Binder design against a DUF2188 domain-containing protein

The target is a DUF2188 domain-containing protein from Psychrobacter (its residues carry no prefix): MNTKLSGNDLTLAMLERGDEQVWCAVSHKSAEHAMETIINVSSDFIMHIVAFEDGHFLCKEGGRWKYAIPIKKAELTQEEVGL

The starting binder is an antibody Fv (heavy chain H:, light chain L:, each numbered sequentially): VH: QVQLPESGPRLVKPSETLSLTCSVSGESISRSLRSWTWIRQHPGKGLEWIGNIFVSGIDAYSPSLKTRLTISIDTSKNQFYLRLNSATAADTAVYYCARFAYVRNENFQIVLQDAVWGQGTTVTVSS VL: DIVMTQSPLSLPVTPGEPASISCRSSQSLFSDYRPTSLDWYLQKPGQSPQLLIYLVSKRYSGVPDRFSGSGSGTYFTLKISRVEAEDVGVYYCMQSSTKYPTFGQGTKVEIK

Nothing here was measured; all structures and effects on binding are a model's predictions.

Problem 1. Consider H:Phe54 to Ile with H:Arg104 to Asn. In the starting design, our initial reference, the phenylalanine lies against target Glu36, Ile39 and Asn40, and the arginine hydrogen-bonds to the Pro70 backbone. Do the swaps raise, lower or preserve predicted binding?

Solution. They preserve it, and the reference, which changes only for a better design, stays. H:Ile54 keeps Glu36 and Ile39, H:Asn104 meets Met35, and H:Phe108 gains a backbone hydrogen bond with Lys72. These gains may offset the lost Asn40 and Pro70 contacts.

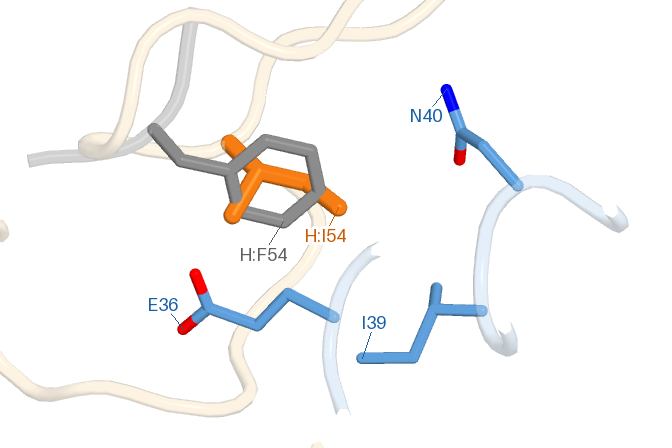
H:Phe54 to Ile, with the old side chain gray, the new one orange, and target Glu36, Ile39 and Asn40 blue. Throughout, dashed lines are the polar contacts of just the one model drawn; some don't hold up in repeat predictions, and the text doesn't count them.

Problem 2. This trial combines L:Asp32 to Asn, L:Arg34 to Val and L:Ser97 to Phe. The aspartate rests on Trp23, the arginine hydrogen-bonds to the backbone of Ile38 and Ile39, and the serine grazes Val41. What is the predicted consequence for binding?

Solution. Decline. The model cannot place this variant reliably, so there are no new contacts to inspect. Valine cannot make the arginine's side-chain hydrogen bonds, but any of the swaps could be responsible.

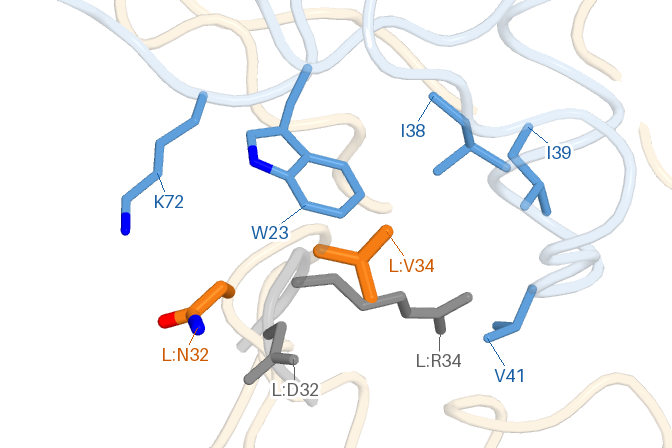
L:Asp32 to Asn and L:Arg34 to Val, near target Trp23, Ile38 and Ile39.

Problem 3. H:Ile58 sits in CDR-H2 against His33, Glu36, Thr37 and Asn40 on a target helix. Could H:Ile58 to Gln give the binder a tighter hold?

Solution. No, the predicted hold stays similar. Glutamine retains only Glu36 and Asn40, while H:Asn107 settles against Lys72. The His33 and Thr37 contacts appear dispensable.

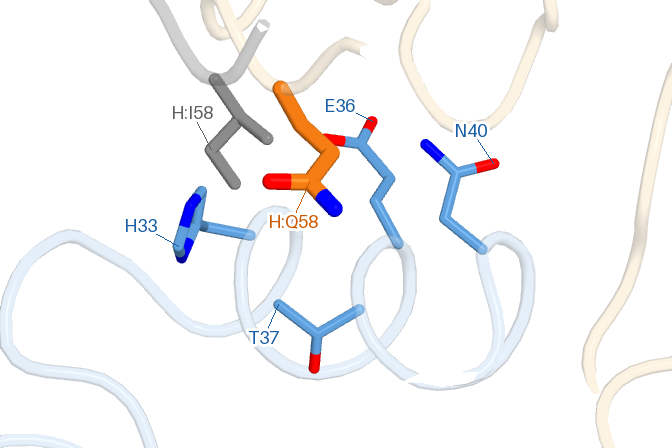
H:Ile58 to Gln, with target His33, Glu36, Thr37 and Asn40.

Problem 4. H:Ala60, also in CDR-H2, only brushes Asn40. Does H:Ala60 to Asn do anything to binding at all?

Solution. Not really, it is predicted to be neutral. Asparagine just reaches Asn40 and Val41. A few contacts appear elsewhere, while H:Phe54 and H:Ile58 lose Asn40. This position is probably too peripheral for the added amide to matter.

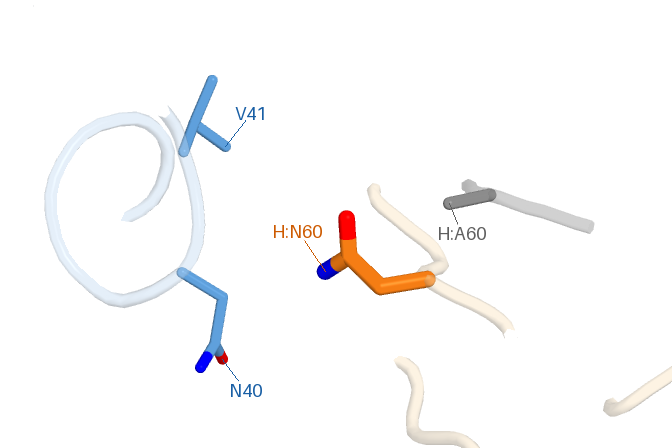
H:Ala60 to Asn, beside target Asn40 and Val41.

Problem 5. H:Ile110 in CDR-H3 nestles among Met35, Ile38 and Ile39, and L:Arg34 bonds to the backbone of the latter two. What is the verdict on H:Ile110 to Thr with L:Arg34 to Glu?

Solution. Detrimental in the prediction, with no trustworthy bound structure. Threonine brings a hydroxyl to a greasy patch, and glutamate cannot donate hydrogen bonds to backbone carbonyls. Either could hurt, and this trial does not separate them.

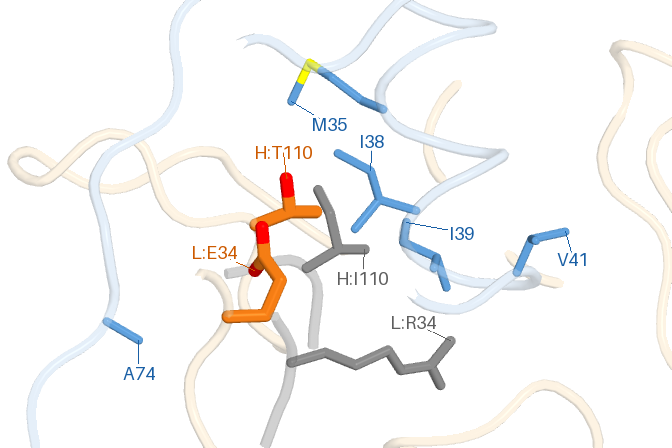
L:Arg34 to Glu and H:Ile110 to Thr, around target Met35, Ile38 and Ile39.

Problem 6. Consider H:Tyr102 to Arg, where the CDR-H3 tyrosine leans on Ile39. Does it raise, lower or preserve binding?

Solution. It lowers predicted binding sharply, and the model settles on no convincing complex. This swap comes alone, so the loss belongs to it. A likely reason is the cost of taking a charged group out of water and setting it against hydrophobic Ile39.

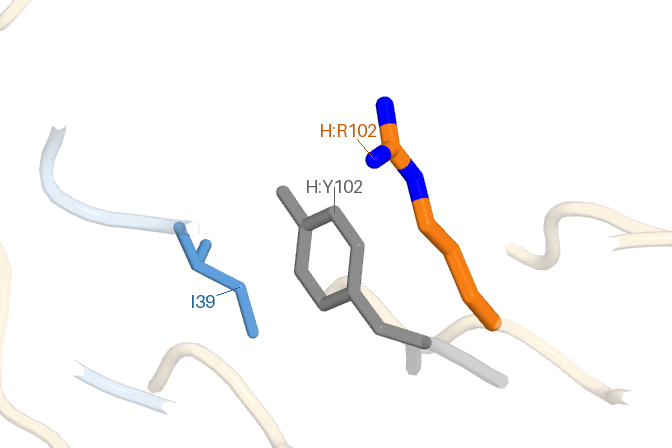
H:Tyr102 to Arg, overlaid on the reference's pose beside target Ile39.

Problem 7. The swaps are H:Asp59 to Tyr, H:Tyr102 to Leu and H:Phe108 to His. The aspartate skims Asn40, the tyrosine contacts Ile39, and the phenylalanine contacts Leu10. Describe the predicted change in binding.

Solution. None. H:Tyr59 remains marginal, H:Leu102 covers Glu36 and Ile39, and H:His108 trades Leu10 for a backbone hydrogen bond with Lys72. L:Arg34 loses its hydrogen bonds to the helix. It seems that H:102 can do without a ring when its side chain is hydrophobic.

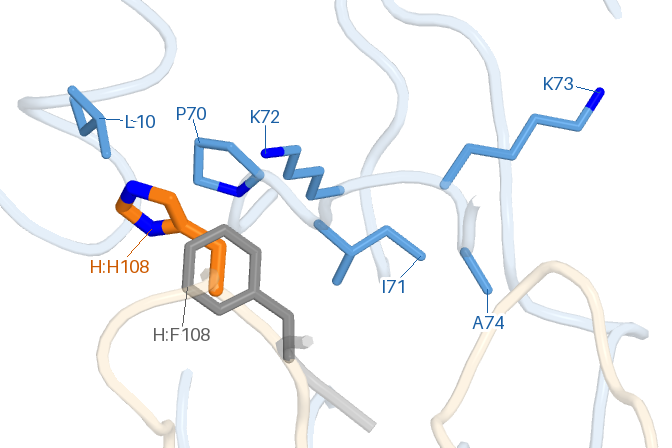
H:Phe108 to His, with target Leu10 and Pro70 through Ala74.

Problem 8. H:Phe54 touches Glu36, Ile39 and Asn40, L:Asp32 touches Trp23, and L:Arg34 bonds to the Ile38 and Ile39 backbone. Could H:Phe54 to Leu, L:Asp32 to Met and L:Arg34 to Phe tighten the hold?

Solution. No, the modelled hold stays similar. H:Leu54 keeps Glu36 and Ile39. L:Met32 moves to Lys73 and makes a backbone hydrogen bond with Ala74, while L:Phe34 lies against Ile38, Val41 and Ile46. These new contacts may compensate for the arginine's lost bonds.

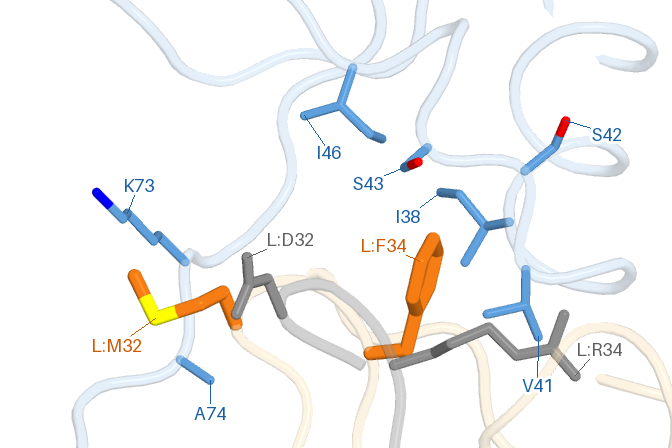
L:Arg34 to Phe and L:Asp32 to Met, near target Ile38, Val41, Ile46, Lys73 and Ala74.

Problem 9. H:Phe108 meets Leu10, while in CDR-L1, L:Asp32 meets Trp23 and L:Tyr33 meets Trp23 and Ile38. Verdict on H:Phe108 to Leu, L:Asp32 to Glu and L:Tyr33 to Val?

Solution. Beneficial, the model predicts, and all three swaps enter the reference. L:Glu32 keeps Trp23 and adds a salt bridge with Lys73 and a backbone hydrogen bond with Ala74. L:Val33 keeps the tyrosine's partners and adds Ile46. H:Leu108 makes only glancing contacts, and L:Arg34 loses its bond to Ile38. A longer acid beside a smaller neighbor may seat CDR-L1 better, though no single swap can take the credit.

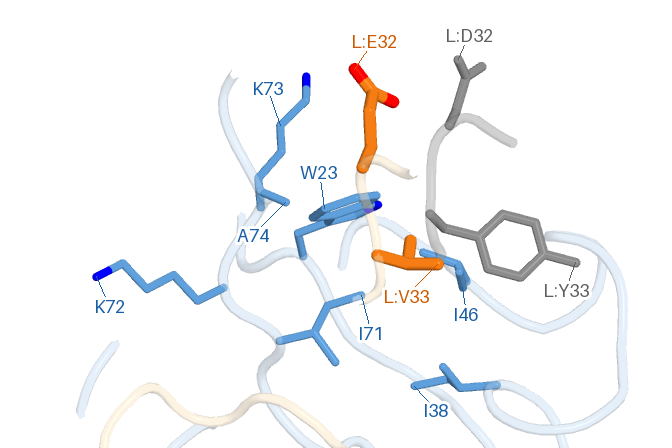
L:Tyr33 to Val and L:Asp32 to Glu, near target Trp23, Ile38, Ile46, Lys73 and Ala74.

Problem 10. H:Leu33 in CDR-H1 rests on Met35 and hydrogen-bonds through its backbone to Glu36. L:Glu32 engages Trp23, Lys73 and Ala74. Does H:Leu33 to Arg with L:Glu32 to Val do anything to binding?

Solution. Yes, it weakens predicted binding. H:Arg33 keeps the old contacts and adds Ile39 and a salt bridge with target Glu32. L:Val32 keeps Trp23 and Ala74 but loses Lys73. That loss, or a charge placed near Met35 and Ile39, may outweigh the new bridge.

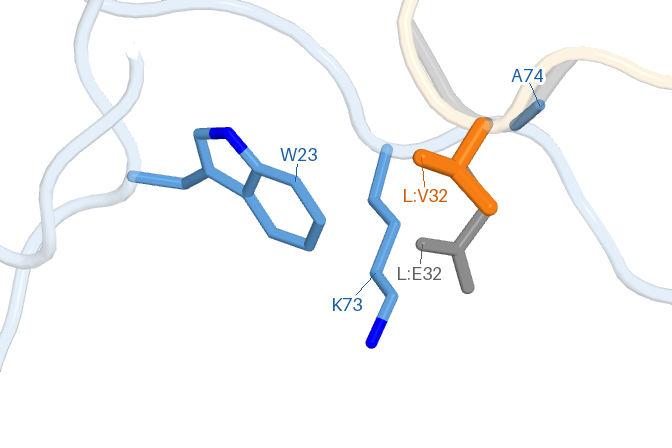
L:Glu32 to Val, with target Trp23, Lys73 and Ala74.

Problem 11. Consider H:Ser32 to Arg, H:Tyr102 to Trp and L:Phe30 to Trp. The serine touches target Glu32, the tyrosine touches Ile39, and the phenylalanine spans the loop residues Ala74, Glu75 and Leu76. Is binding raised, lowered or preserved?

Solution. Lowered, by prediction. The new heavy-chain residues keep the same partners despite their bulk, and L:Trp30 retains only Leu76. A poorer fit along that loop is plausible, although the other swaps may contribute.

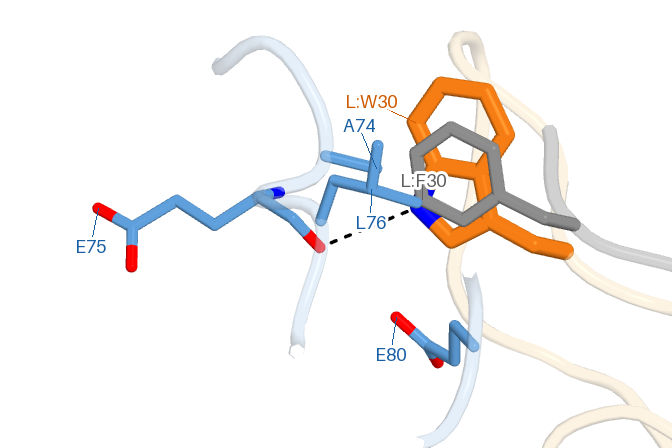
L:Phe30 to Trp, with target Ala74, Glu75, Leu76 and Glu80.

Problem 12. H:Ser56 in CDR-H2 hydrogen-bonds to Glu36, and H:Tyr102 sits on Ile39. What verdict describes the predicted effect of H:Ser56 to Tyr with H:Tyr102 to Asn?

Solution. Decline, and a large one. No dependable bound arrangement emerges. Tyrosine may be too big for the serine's place, and asparagine offers Ile39 little nonpolar surface, but both explanations are inferences from chemistry.

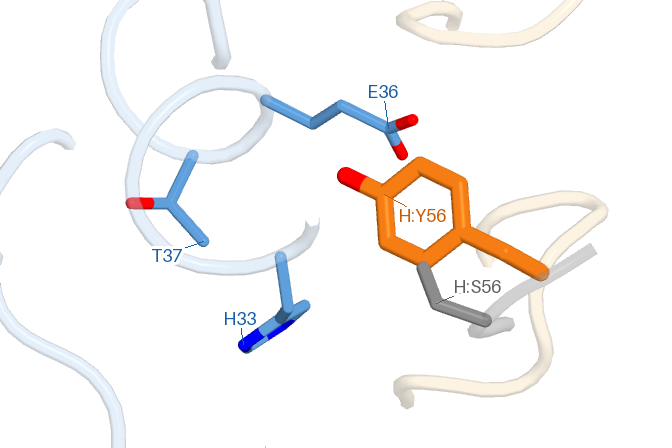
H:Ser56 to Tyr, beside target His33, Glu36 and Thr37.

Problem 13. H:Tyr102 contacts Ile39, while H:Asn107 grazes Lys72 and L:Ser31 grazes Ala74. Could H:Tyr102 to Ile, H:Asn107 to Asp and L:Ser31 to Leu give a tighter hold?

Solution. No, the computed hold is about the same. H:Ile102 reaches Met35, Glu36 and Ile39, and the other two remain at the fringe. As with leucine earlier, an aliphatic side chain seems an adequate substitute for the tyrosine.

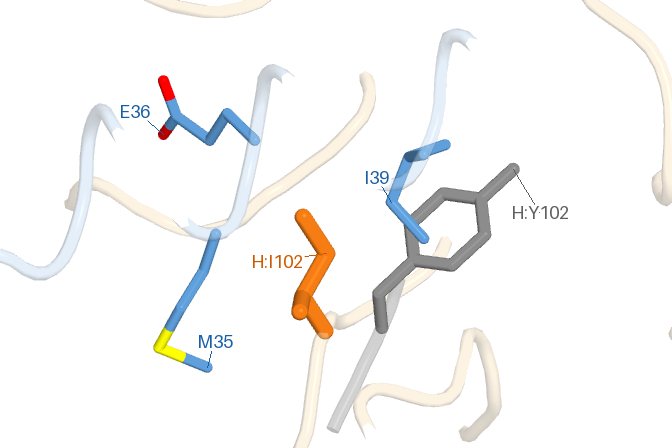
H:Tyr102 to Ile, with target Met35, Glu36 and Ile39.

Problem 14. H:Ile58 lies along His33, Glu36, Thr37 and Asn40, and H:Asn107 in CDR-H3 just reaches Lys72. Does H:Ile58 to Val with H:Asn107 to Asp affect binding at all?

Solution. Yes, it strengthens predicted binding, and both swaps join the reference. H:Val58 gives up only His33, H:Asp107 still just reaches Lys72, and the framework residue L:Ser72 gains a hydrogen bond to the Glu79 backbone. The local contacts do not explain the gain. Attraction to Lys72 might help, but the same aspartate was present in neutral trial 13.

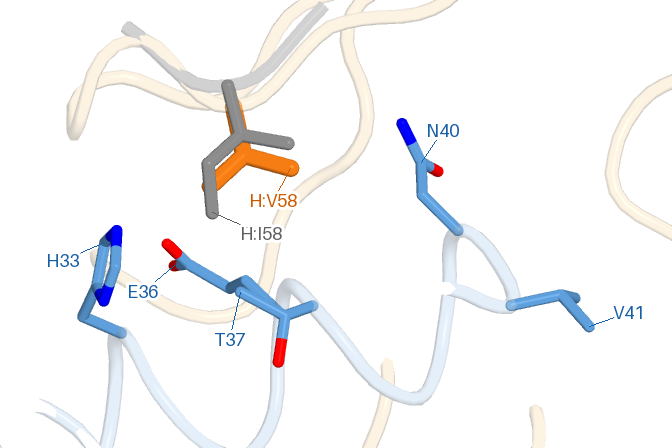
H:Ile58 to Val, near target His33, Glu36, Thr37 and Asn40.

Problem 15. In this reference, H:Arg104 in CDR-H3 touches Met35 and hydrogen-bonds to the Pro70 backbone. Verdict on H:Arg104 to Leu?

Solution. Beneficial for predicted binding, so this becomes the reference. Leucine keeps Met35 and forfeits the hydrogen bond, while H:Leu108 closes onto Pro70 and Ile71 and bonds backbone to backbone with Lys72. Trial 1, with asparagine here, gained that backbone bond without improving. Leucine's nonpolar match to Met35 may therefore matter too, though that trial also changed H:Phe54.

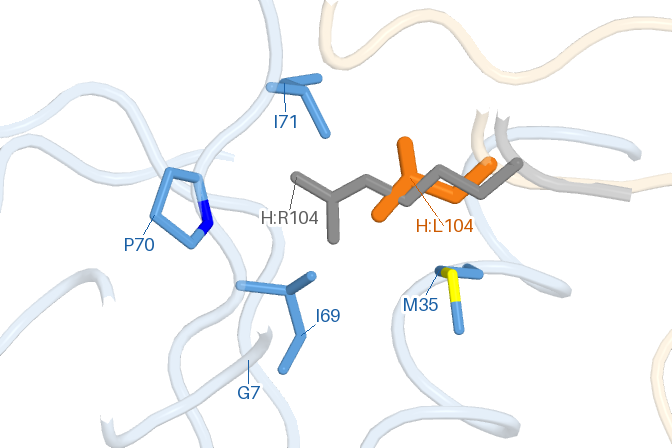
H:Arg104 to Leu, near target Met35, Pro70 and Ile71.

Problem 16. Consider H:Ile110 to Asn. The isoleucine now touches Met35, Ile38, Ile39 and Ile71. Does the swap raise, lower or preserve binding?

Solution. It lowers predicted binding greatly. Asparagine keeps Met35 and Ile39 but loses Ile38 and Ile71, and the bridge from L:Glu32 to Lys73 disappears. Burying an amide among hydrophobic side chains is probably costly, which also fits the decline in trial 5, where threonine stood here.

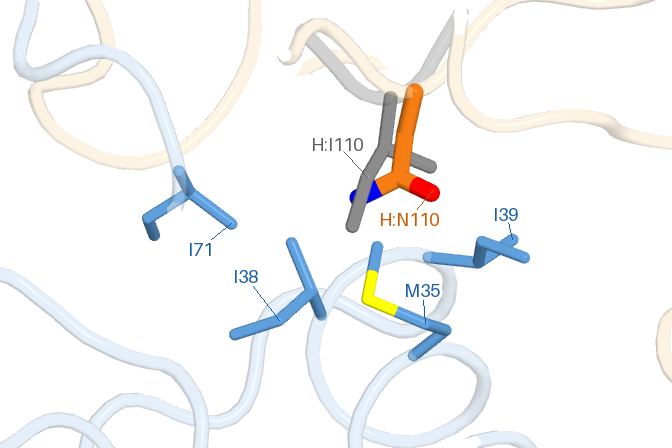
H:Ile110 to Asn, among target Met35, Ile38, Ile39 and Ile71.

Problem 17. H:Phe54 rests on Glu36 and Ile39, L:Phe30 spans Ala74 through Leu76, and L:Glu32 pairs with Lys73 and the Ala74 backbone. What is the predicted effect of H:Phe54 to Trp, L:Phe30 to Trp and L:Glu32 to Leu?

Solution. Decline. H:Trp54 adds a hydrogen bond to Asn40, but L:Trp30 loses Glu75, and L:Leu32 touches Lys73 with no charge to pair. L:Val33 and L:Arg34 both slip off Ile38. The losses along CDR-L1 probably outweigh the heavy chain's gains.

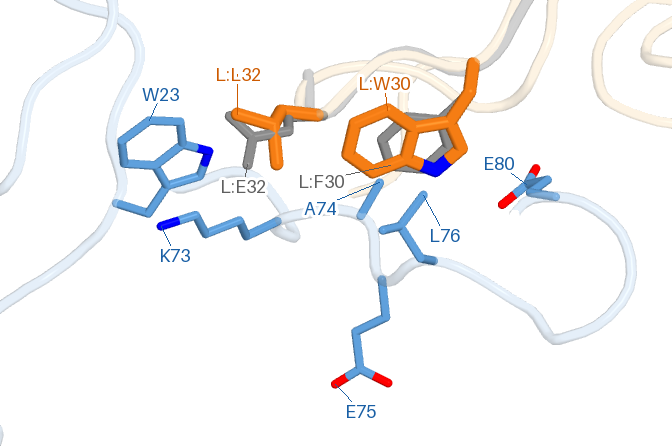
L:Phe30 to Trp and L:Glu32 to Leu, near target Trp23 and Lys73 through Leu76.

Problem 18. L:Ser31 brushes Ala74, and L:Arg34 lies over Ile38 and Ile39, bonding to the Ile39 backbone. Could L:Ser31 to Asp with L:Arg34 to Lys tighten the hold?

Solution. No, the predicted hold stays similar. L:Asp31 remains peripheral, and lysine keeps Ile38 and the backbone bond, apparently standing in for arginine. L:Glu32 regains Trp23 and loses its salt bridge, which suggests that the bridge is not essential.

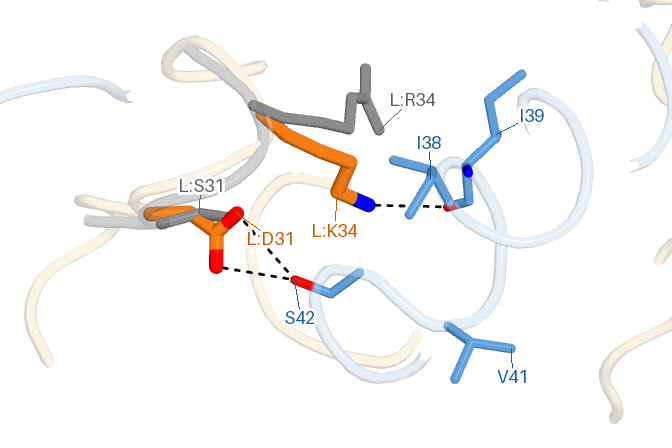
L:Arg34 to Lys and L:Ser31 to Asp, with target Ile38, Ile39, Val41 and Ser42.

The best design is the reference from trial 15, which has a confidently modelled interface and is predicted to bind far better than the start. It carries H:Ile58 to Val, H:Arg104 to Leu, H:Asn107 to Asp, H:Phe108 to Leu, L:Asp32 to Glu and L:Tyr33 to Val.

Its sequence is: VH: QVQLPESGPRLVKPSETLSLTCSVSGESISRSLRSWTWIRQHPGKGLEWIGNIFVSGVDAYSPSLKTRLTISIDTSKNQFYLRLNSATAADTAVYYCARFAYVLNEDLQIVLQDAVWGQGTTVTVSS VL: DIVMTQSPLSLPVTPGEPASISCRSSQSLFSEVRPTSLDWYLQKPGQSPQLLIYLVSKRYSGVPDRFSGSGSGTYFTLKISRVEAEDVGVYYCMQSSTKYPTFGQGTKVEIK

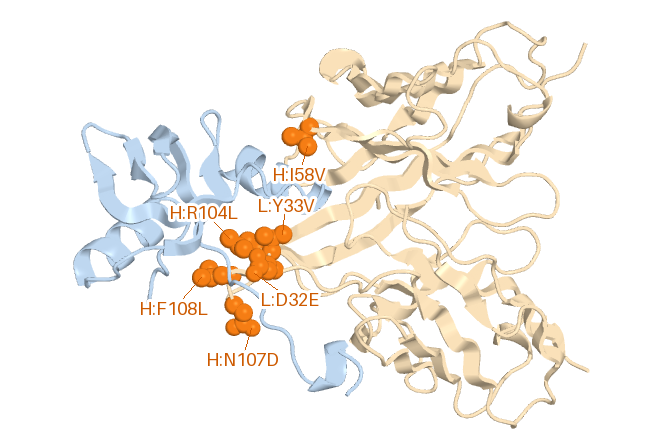
The whole final complex, with the target pale blue, the binder pale orange, and side chains that differ from the start as orange spheres.

Above all, the predictions favor nonpolar cover for target Met35, Ile38 and Ile39. That means isoleucine at H:110, leucine at H:104, and tyrosine or an aliphatic residue at H:102. Nearby, H:Leu108 lies against Leu10 and Pro70 through Lys72. The best design meets the helix's polar side with hydrogen bonds from H:Ser56 to Glu36 and from H:Asn52 to Asn40, with H:Phe54 and a compact H:Val58 alongside.

In the light chain, the predictions favor phenylalanine at L:30 along Ala74 through Leu76, glutamate at L:32 near Lys73, and valine at L:33 against Ile38 and Ile46. Position L:34 accepts arginine or lysine as a donor to the helix backbone, or phenylalanine for packing.

They argue most clearly against arginine at H:102 and asparagine at H:110. Tryptophan at L:30, tyrosine at H:56, asparagine at H:102, valine or glutamate at L:34, and nonpolar replacements for L:Glu32 also look unfavorable, though each was tried only in combination with other swaps.